The target is a transcriptional repressor from Sphingobacteriales bacterium UPWRP_1.

Target sequence: MLLKTFNLRLTECRKDVIGVFMEQHHAVSQPDLELLLNHYDRVTLYRTLTTFLNKGIIHKVLDDTGLTKYALCSGHCTEHHHADEHVHFKCVKCENTICIDTVSVPAITLPDGFTYLDASLLVRGICKICQTKYNHSPAI

Starting minibinder sequence: SNFRFSEEEIEARLQELDELVEETGDPILKRLFYQVYEIEQQLEKGSPEWRRRMDVVLEAFEEWKRRQ

Backbone model:
């Protein structure tokens, strides 16, 4: 269903990669995909990720590790234009990076002579799940 | 410069190549598929050399299609 909306044929690799993104609630790297879908070679997964990026199905997420990760778009991406201007949140306890779709990146006005391309905002903290675990520590 | 394929045409044909490689496993298509990967690792998308090398790959892909 999702791939038909983006005018893409449903290959097995495309279905499997979408399945990973739909089941994971955090950004996923290509090495993560290679481990989860270990019957596809890395070039096939790379091409699938590239196609999904170009179609606006996924967007790049850069967190504090320097490793590129990917997450499903919330519907603001267009073909060849990615709305990675959502807030991304890195949990320092579980190390997952999630997209927070309900919070907008502040508008940024650049000085004359600068060309705006994109912006991203990474917030580091403790996620809701880990906050629950962390806050159940015994009282004094 | 005289590029045979626009960037949009390149993207459409690379999508088709990816699908046919998975569907057929054809060794000629697989070679073209890996050439695309090498080009994208070495060259900036949309640069003149990227366009030129993609033209070569896609001309070979179109020839393969004509022979089918």
């Amino acid at each position: 269903m999702l791939l038909k909306t983006f005018n893409l044929r449903l290959t097995e690799c495309r279905k499997d990669v979408i399945g990973v993104f739909m089941e994971q609630h955090h950004a996923v790297s290509q090495p993560d995909l290679e481990l989860l879908l270990n019957h596809y070679d890395r070039v096939t997964l790379y091409r699938t990720l590239t196609t999904f990026l170009n179609k606006g199905i996924i967007h790049k997420v850069l967190d504090d590790t320097g490793l590129t990760k990917y997450a499903l778009c919330s519907g603001h991406c267009t073909e060849h234009h990615h709305a990675d201007e959502h807030v991304h949140f890195k949990c320092v306890k579980c190390e997952n990076t999630i997209c927070i779709d309900t919070v907008s990146v502040p508008a940024i006005t650049l000085p004359d002579g600068f060309t705006y391309l994109d912006a991203s905002l990474l917030v580091r903290g403790i996620c809701k799940i880990c906050q629950t675990k962390y806050n159940h520590s015994p009282a004094i | 410069s005289n590029f045979r394929f626009s960037e949009e045409e390149i993207e459409a044909r690379l999508q088709e190549l990816d699908e046919l490689v998975e569907e057929t496993g054809d060794p000629i298509l697989k070679r073209l598929f890996y050439q695309v990967y090498e080009i994208e690792q070495q060259l900036e998308k949309g640069s003149p050399e990227w366009r030129r090398r993609m033209d070569v790959v896609l001309e070979a892909f179109e020839e393969w299609k004509r022979r089918q």

All structures and effects on binding described here are inferred by computation, and none has been measured.

## Mutant 1: Glu23Gln

The Glu23Gln replacement ranks lower than the starting design, which remains the current lead. Glu23, in the binder's first helix, forms a salt bridge with Arg9 in a loop of the target. Glutamine is similar in size but uncharged, so weaker attraction to the arginine is a plausible cause. The mutant has no reliably predicted binding mode, which leaves its own contacts unknown.

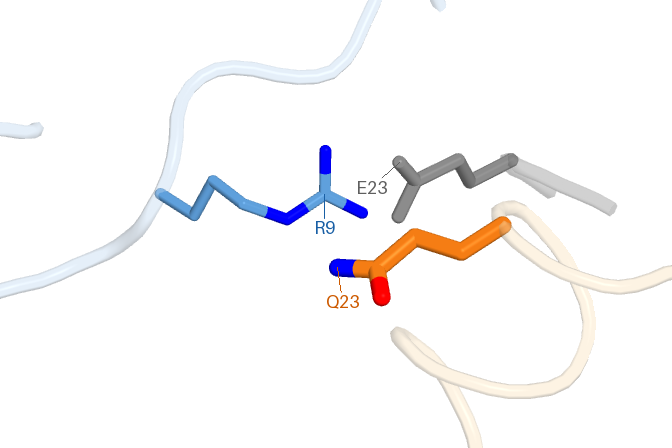
Glu23Gln is shown near target Arg9, with the old side chain in gray, the new one in orange and the target in blue. Dashes in these pictures mark polar contacts in a single prediction; the text counts only contacts that most of the models share.

## Mutant 2: Glu22Trp

Glu22Trp is predicted to be deleterious and is not kept. From the first helix, binder Glu22 rests against target Thr11 and hydrogen-bonds to it and to the backbone of Glu12 and Cys13. These last two residues begin a target helix, where exposed backbone NH groups typically favor an oxygen acceptor. A bulky indole offers no such acceptor, which may explain the result, although the mutant's position on the target is uncertain.

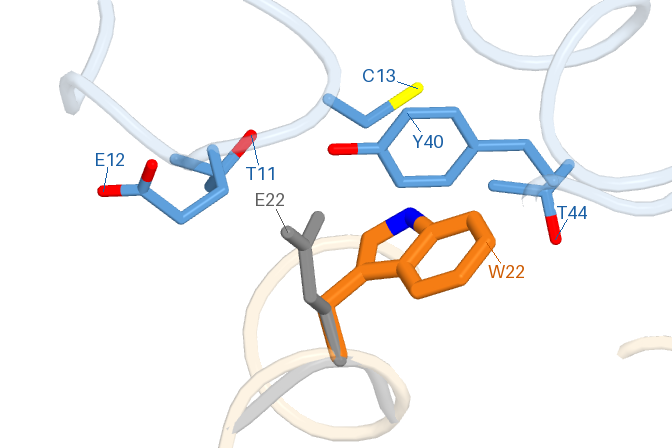
Glu22Trp is laid onto the earlier design's pose beside target Thr11, Glu12, Cys13, Tyr40 and Thr44.

## Mutant 3: Leu14Val

With Leu14Val, the modelled interface deteriorates, and the current lead stays in place. Leu14, in the binder's first helix, only grazes target Arg47, and the valine mutant cannot be placed with confidence. So marginal a contact does not explain the decline. Valine branches close to the backbone and favors helices less than leucine does, so the cost may arise within the binder.

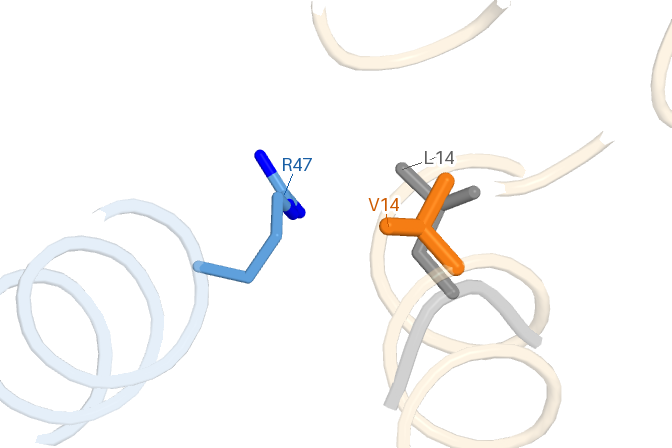
Leu14Val is shown with target Arg47.

## Mutant 4: Leu14Trp

Leu14Trp ranks below the current lead and is dropped. Tryptophan could in principle extend the binder leucine's faint contact with target Arg47 by stacking against the guanidinium group, but no dependable model of the complex emerges. Since both a smaller and a larger hydrophobic residue fare worse, the shape of the side chain may matter more here than its hydrophobicity.

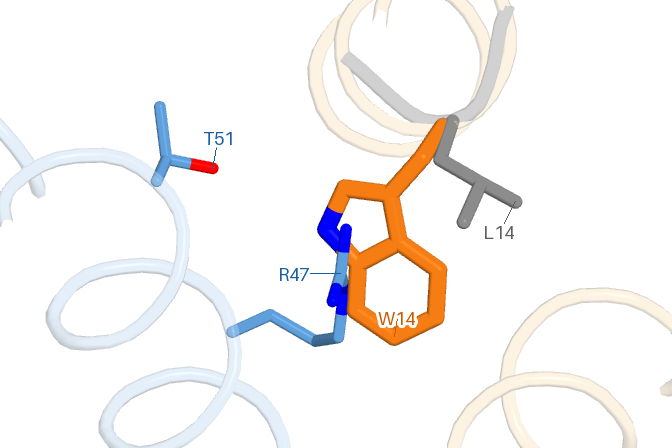
Leu14Trp is superimposed on the earlier design's pose near target Arg47 and Thr51.

## Mutant 5: Gln41Asn

The prediction for Gln41Asn is deleterious, so the current lead keeps its glutamine. This residue lies in the binder's second helix, at the edge of contact with target Tyr46. Asparagine retains the amide on a shorter side chain, and the mutant's binding mode is unresolved. Reduced reach or a weaker preference for helices could contribute, but the contacts do not identify a cause.

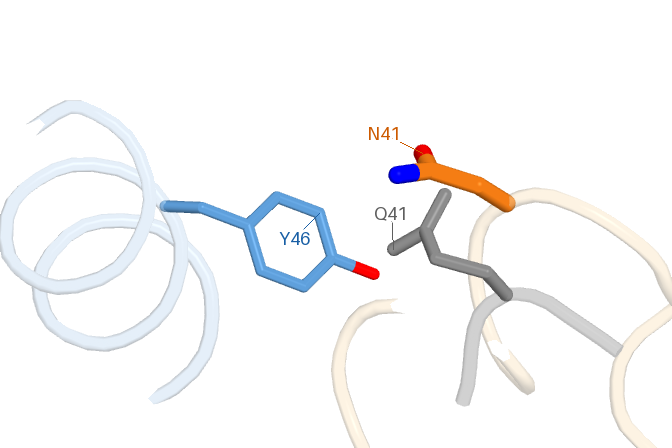
Gln41Asn is shown next to target Tyr46.

## Mutant 6: Glu19Asn

Glu19Asn ranks lower and is not carried forward. Glu19, in the binder's first helix, lies against target Arg9 and Arg14 and forms a salt bridge with the latter. Asparagine is uncharged, shorter and has less nonpolar surface to lay against the arginines, so poorer packing may contribute. Without a trustworthy model of the bound mutant, the effects of shape and charge cannot be separated.

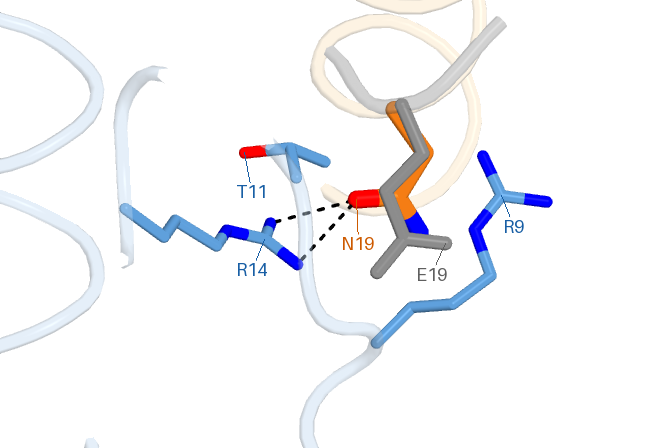
Glu19Asn is shown among target Arg9, Thr11 and Arg14.

## Mutant 7: Tyr34Trp

The modelled interface deteriorates with Tyr34Trp, leaving the current lead unchanged. In the binder's second helix, Tyr34 donates a hydrogen bond to target Asp41 and sits against target Val43. Tryptophan is still aromatic, but its ring is larger and its hydrogen-bond donor points in a different direction. It may be unable to satisfy both partners, although its placement is too uncertain to confirm this.

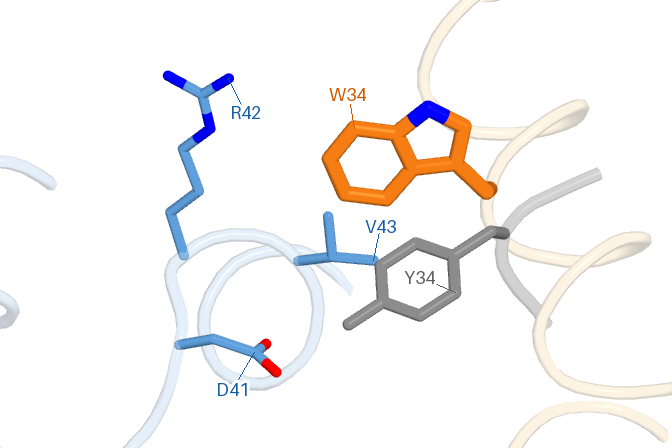
Tyr34Trp is shown alongside target Asp41, Arg42 and Val43.

## Mutant 8: Glu40Gln

Glu40Gln is predicted to be deleterious and is set aside. Binder Glu40, in the second helix, lies against target Tyr46, hydrogen-bonds to it and forms a salt bridge with the adjacent Arg47. Glutamine preserves the length, but a neutral amide generally accepts a hydrogen bond from tyrosine less strongly than a carboxylate does. That difference may matter in this mutant, for which no convincing binding mode is found.

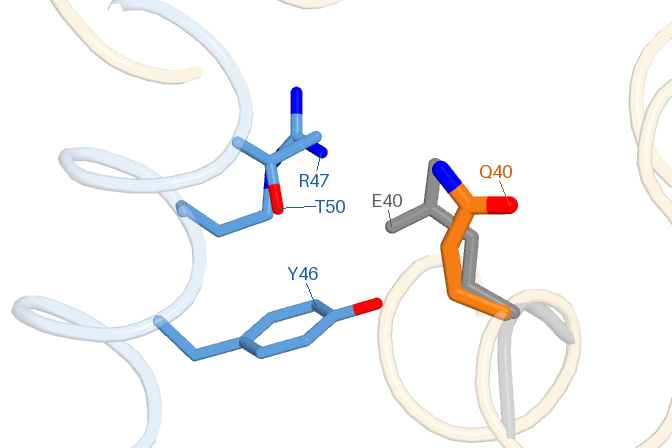
Glu40Gln is laid onto the earlier design's pose beside target Tyr46, Arg47 and Thr50.

## Mutant 9: Glu40Leu

Glu40Leu ranks lower than the current lead and is discarded. Leucine could cover the ring of target Tyr46, but it can make none of the binder glutamate's polar interactions with Tyr46 or Arg47. The mutant's orientation on the target is undetermined. Together with the glutamine result, this suggests that the site prefers an acidic group and that nonpolar packing does not substitute for it.

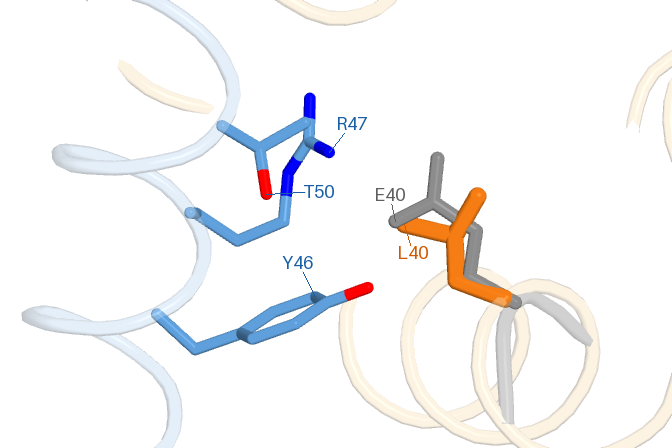
Glu40Leu is overlaid on the earlier design's pose near target Tyr46, Arg47 and Thr50.

## Mutant 10: Glu11Lys

For Glu11Lys, the predicted effect is deleterious, and the starting design remains the current lead. Glu11, in the binder's first helix, makes only glancing contact with target Asn54, and the mutant yields no reliable complex. That contact alone accounts for little. The replacement does introduce a positive charge facing a surface that includes target Arg47 and Lys55, so repulsion is a possible explanation.

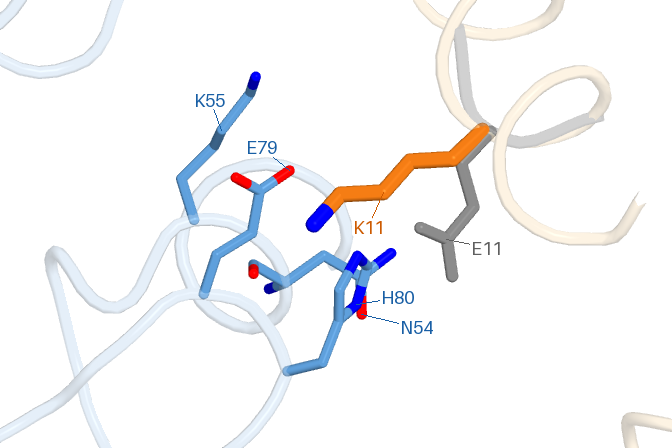
Glu11Lys is placed on the earlier design's pose near target Asn54, Lys55, Glu79 and His80.

## Mutant 11: Glu40Asp

Glu40Asp ranks higher and becomes the current lead. Binder Asp40 keeps both the hydrogen bond and the packing with target Tyr46, while the glutamate's salt bridge to target Arg47 disappears. That bridge is therefore dispensable in the model. The results at this position instead suggest a preference for a carboxylate next to Tyr46, and the shorter, less flexible aspartate may hold it in a better position.

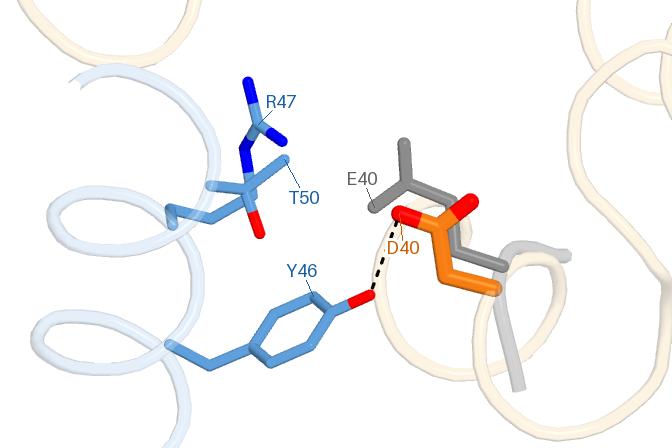
Glu40Asp is shown with target Tyr46, Arg47 and Thr50.

## Mutant 12: Gln15Ile

The modelled interface improves with Gln15Ile, which joins Glu40Asp in the current lead. In the binder's first helix, Gln15 contacts target Leu8 and Thr51, whereas Ile15 lies against Thr51, Asn54 and Lys55 along a target helix. A compact hydrophobic residue probably suits the threonine methyl group and the aliphatic part of the lysine. The gain comes despite the loss of hydrogen bonds from binder Glu11 to target Asn54 and from binder Glu22 to target Thr11.

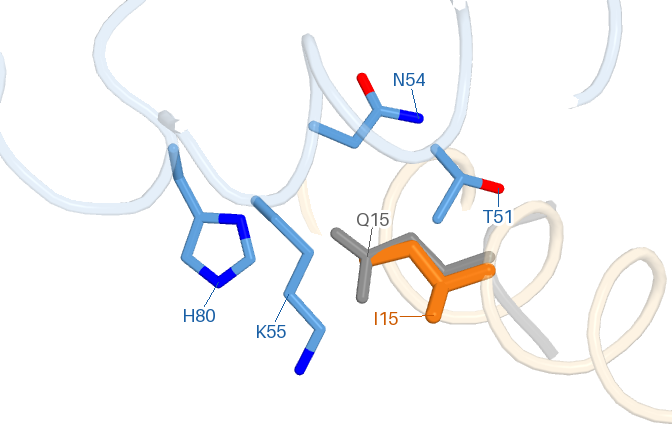
Gln15Ile is shown near target Thr51, Asn54, Lys55 and His80, with the old binder laid onto the new pose.

## Mutant 13: Val56Pro

Val56Pro ranks lower, so the current lead retains valine. Position 56 is in the binder's third helix, and neither residue makes a persistent contact with the target. The effect is presumably indirect. Proline lacks the backbone NH needed for helical hydrogen bonding and could distort the helix, disturbing the fold that supports the binding face.

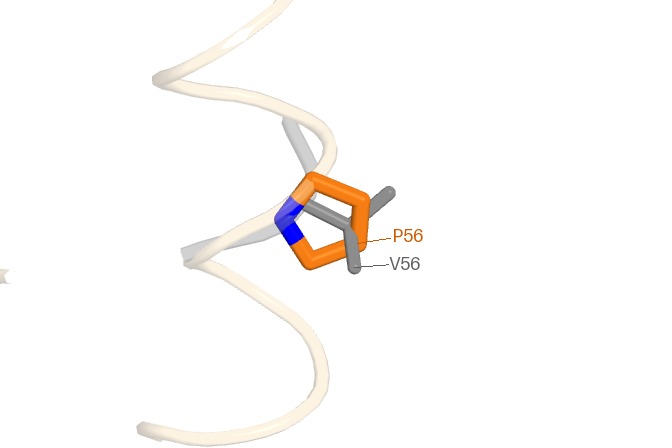
Val56Pro is shown with the old binder laid onto the new pose and no target residue close enough to be drawn.

## Mutant 14: Phe33Gln

Phe33Gln is predicted to be beneficial and is added to the current lead alongside Gln15Ile and Glu40Asp. In the preceding design, Phe33 of the binder's second helix rests on target Tyr46, Arg47 and Thr50, while Gln33 contacts Val43 and Arg47. Elsewhere, binder Leu14 now settles against target Arg47, and binder Glu22 gains hydrogen bonds to target Thr11 and the Cys13 backbone. A slimmer, flexible, polar side chain may fit this partly charged surface better and allow the first helix to sit more closely.

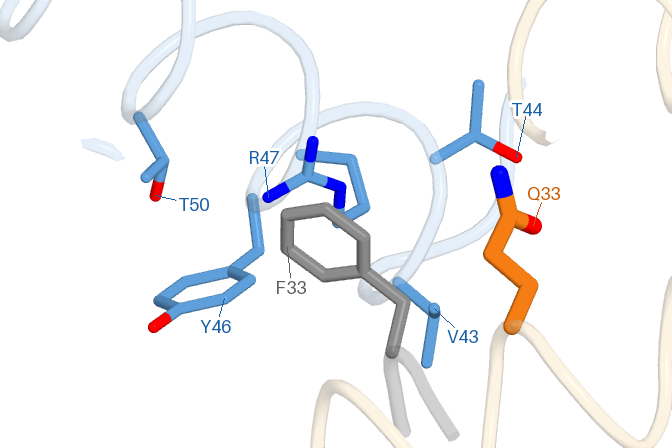
Phe33Gln is shown facing target Val43, Thr44, Tyr46, Arg47 and Thr50.

## Mutant 15: Glu19Pro

Glu19Pro is predicted to be neutral and is not adopted. In the current lead, binder Glu19 packs against and forms salt bridges with target Arg9 and Arg14. Proline gives up the bridges but still touches both arginines and adds contact with target Thr11, while the backbone of binder Ile15 gains a hydrogen bond to target Arg14. These gains may offset the lost charge. Asparagine, which ranks lower in the starting design, may lack such compensation, though the backgrounds differ.

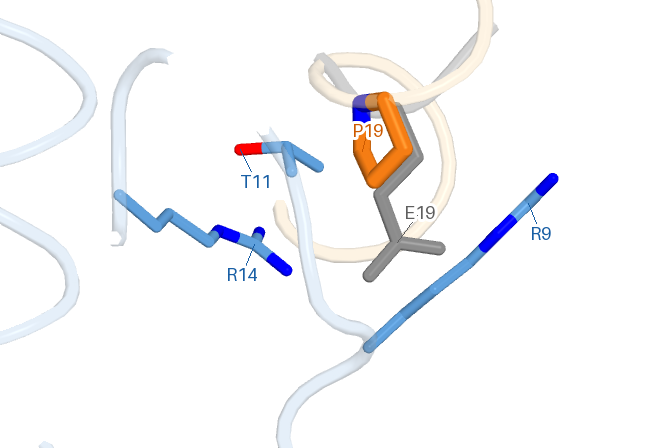
Glu19Pro is shown among target Arg9, Thr11 and Arg14.

## Mutant 16: Glu11Gly

Glu11Gly ranks about level with the current lead, which keeps its glutamate. Binder Glu11 rests against target Asn54, whereas glycine makes no lasting contact. This peripheral interaction evidently contributes little to predicted binding. Tolerance of glycine is consistent with the lysine mutant suffering from its added positive charge, although that replacement is made in the starting design.

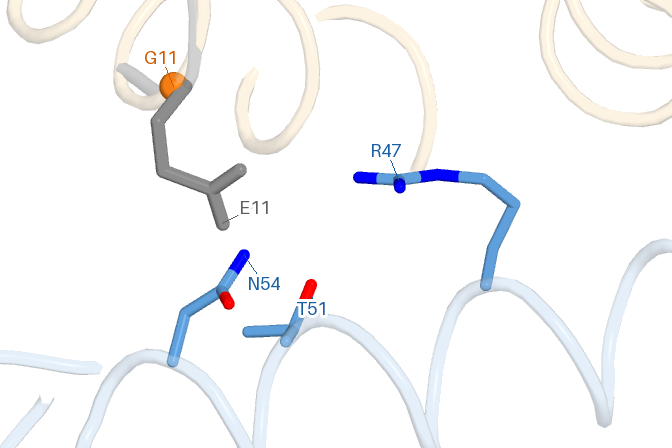
Glu11Gly is shown near target Arg47, Thr51 and Asn54.

## Mutant 17: Glu22Gln

With Glu22Gln, the modelled interface is essentially unchanged in quality, and the current lead stands. Binder Glu22 hydrogen-bonds to target Thr11 and the backbone of Glu12 and Cys13, while Gln22 merely lies against Thr11. Those hydrogen bonds are thus not essential in this background. The lower rank of tryptophan in the starting design may owe more to its bulk than to lost polar contacts.

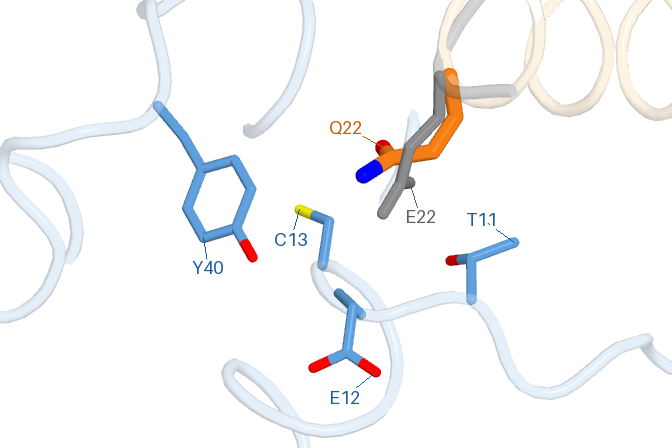
Glu22Gln is shown beside target Thr11, Glu12, Cys13 and Tyr40.

## Mutant 18: Gln41Met

The predicted effect of Gln41Met is neutral, so it is not retained. Binder Gln41 only brushes target Tyr46, whereas methionine packs against it. A flexible thioether is a natural partner for an aromatic ring, yet the added contact brings no clear benefit. Methionine shares glutamine's reach and suitability for helices, both of which are reduced in the lower-ranking asparagine.

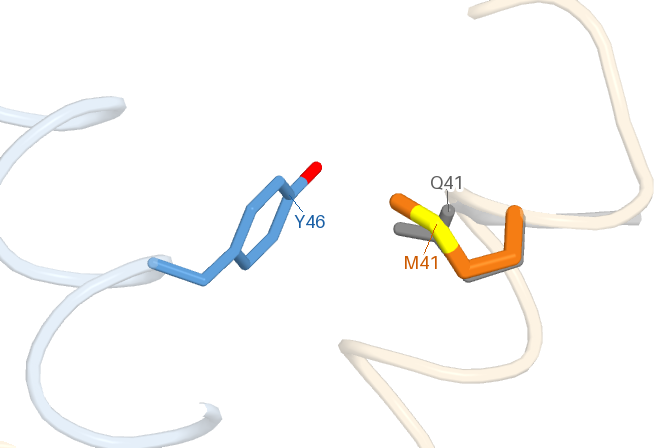
Gln41Met is shown next to target Tyr46.

## Mutant 19: Leu14Asn

Leu14Asn ranks about the same as the current lead and does not displace it. Binder Leu14 now lies against target Arg47, and asparagine reduces this to a marginal contact at no clear cost. Asparagine branches at the same carbon as leucine, unlike valine, and is much smaller than tryptophan, which fits a preference based on shape. However, valine and tryptophan are tested only in the starting design, which may be more sensitive to change.

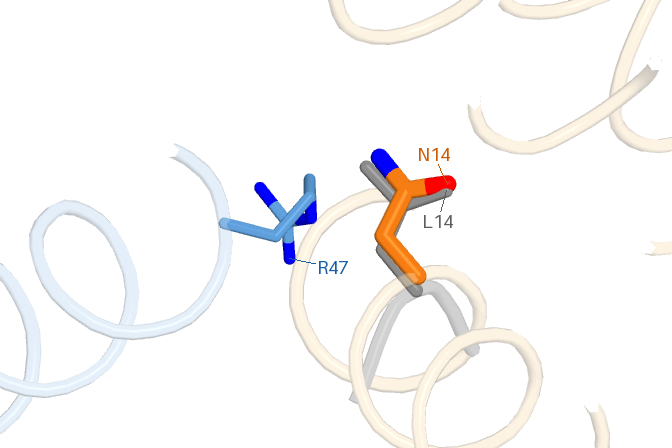
Leu14Asn is shown with target Arg47.

## The resulting design

The best design carries Gln15Ile + Phe33Gln + Glu40Asp. It ranks far higher than the starting design, and its interface is predicted with confidence.

Final sequence: SNFRFSEEEIEARLIELDELVEETGDPILKRLQYQVYEIDQQLEKGSPEWRRRMDVVLEAFEEWKRRQ

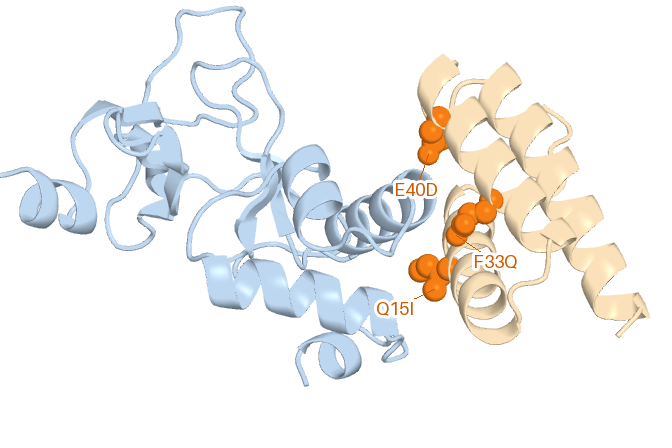
The whole final complex is shown with the target in pale blue, the binder in pale orange and the side chains that differ from the start as orange spheres.

## What the predictions favor

The modelled interface rests on the binder's first two helices. The predictions favor a compact hydrophobic residue at binder position 15, where isoleucine finally contacts target Leu8 and Thr51. They favor glutamine over phenylalanine at position 33, against target Val43 and Arg47, and a short carboxylate at position 40, hydrogen-bonded to target Tyr46. Each of these preferences is supported by a single replacement.

Around these positions, acidic binder residues meet a basic target surface: Asp18 pairs with target Arg47, and Glu19 with target Arg9 and Arg14. Binder Glu22 hydrogen-bonds to target Thr11 and the helix start that follows it. Binder Tyr34 and Tyr37 cover target Val43, with Tyr37 also reaching Arg42 and Tyr46, while binder Lys30 engages target Asp41 and Thr44. The roles of Asp18, Lys30 and Tyr37 are inferred from contacts alone. The improved design tolerates the individual replacements Glu11Gly, Leu14Asn, Glu19Pro, Glu22Gln and Gln41Met, so a visible contact is not necessarily a required one.

The predictions disfavor proline at binder position 56 in the third helix. In the starting design, they also disfavor tryptophan at positions 14, 22 and 34, valine at 14, asparagine at 19 and 41, lysine at 11, glutamine at 23, and glutamine or leucine at 40, although none of those mutants has a reliable structure to establish why. Overall, the models favor side chains of modest size that fit this target closely, with acidic groups near its arginines and Tyr46, over added bulk or positive charge.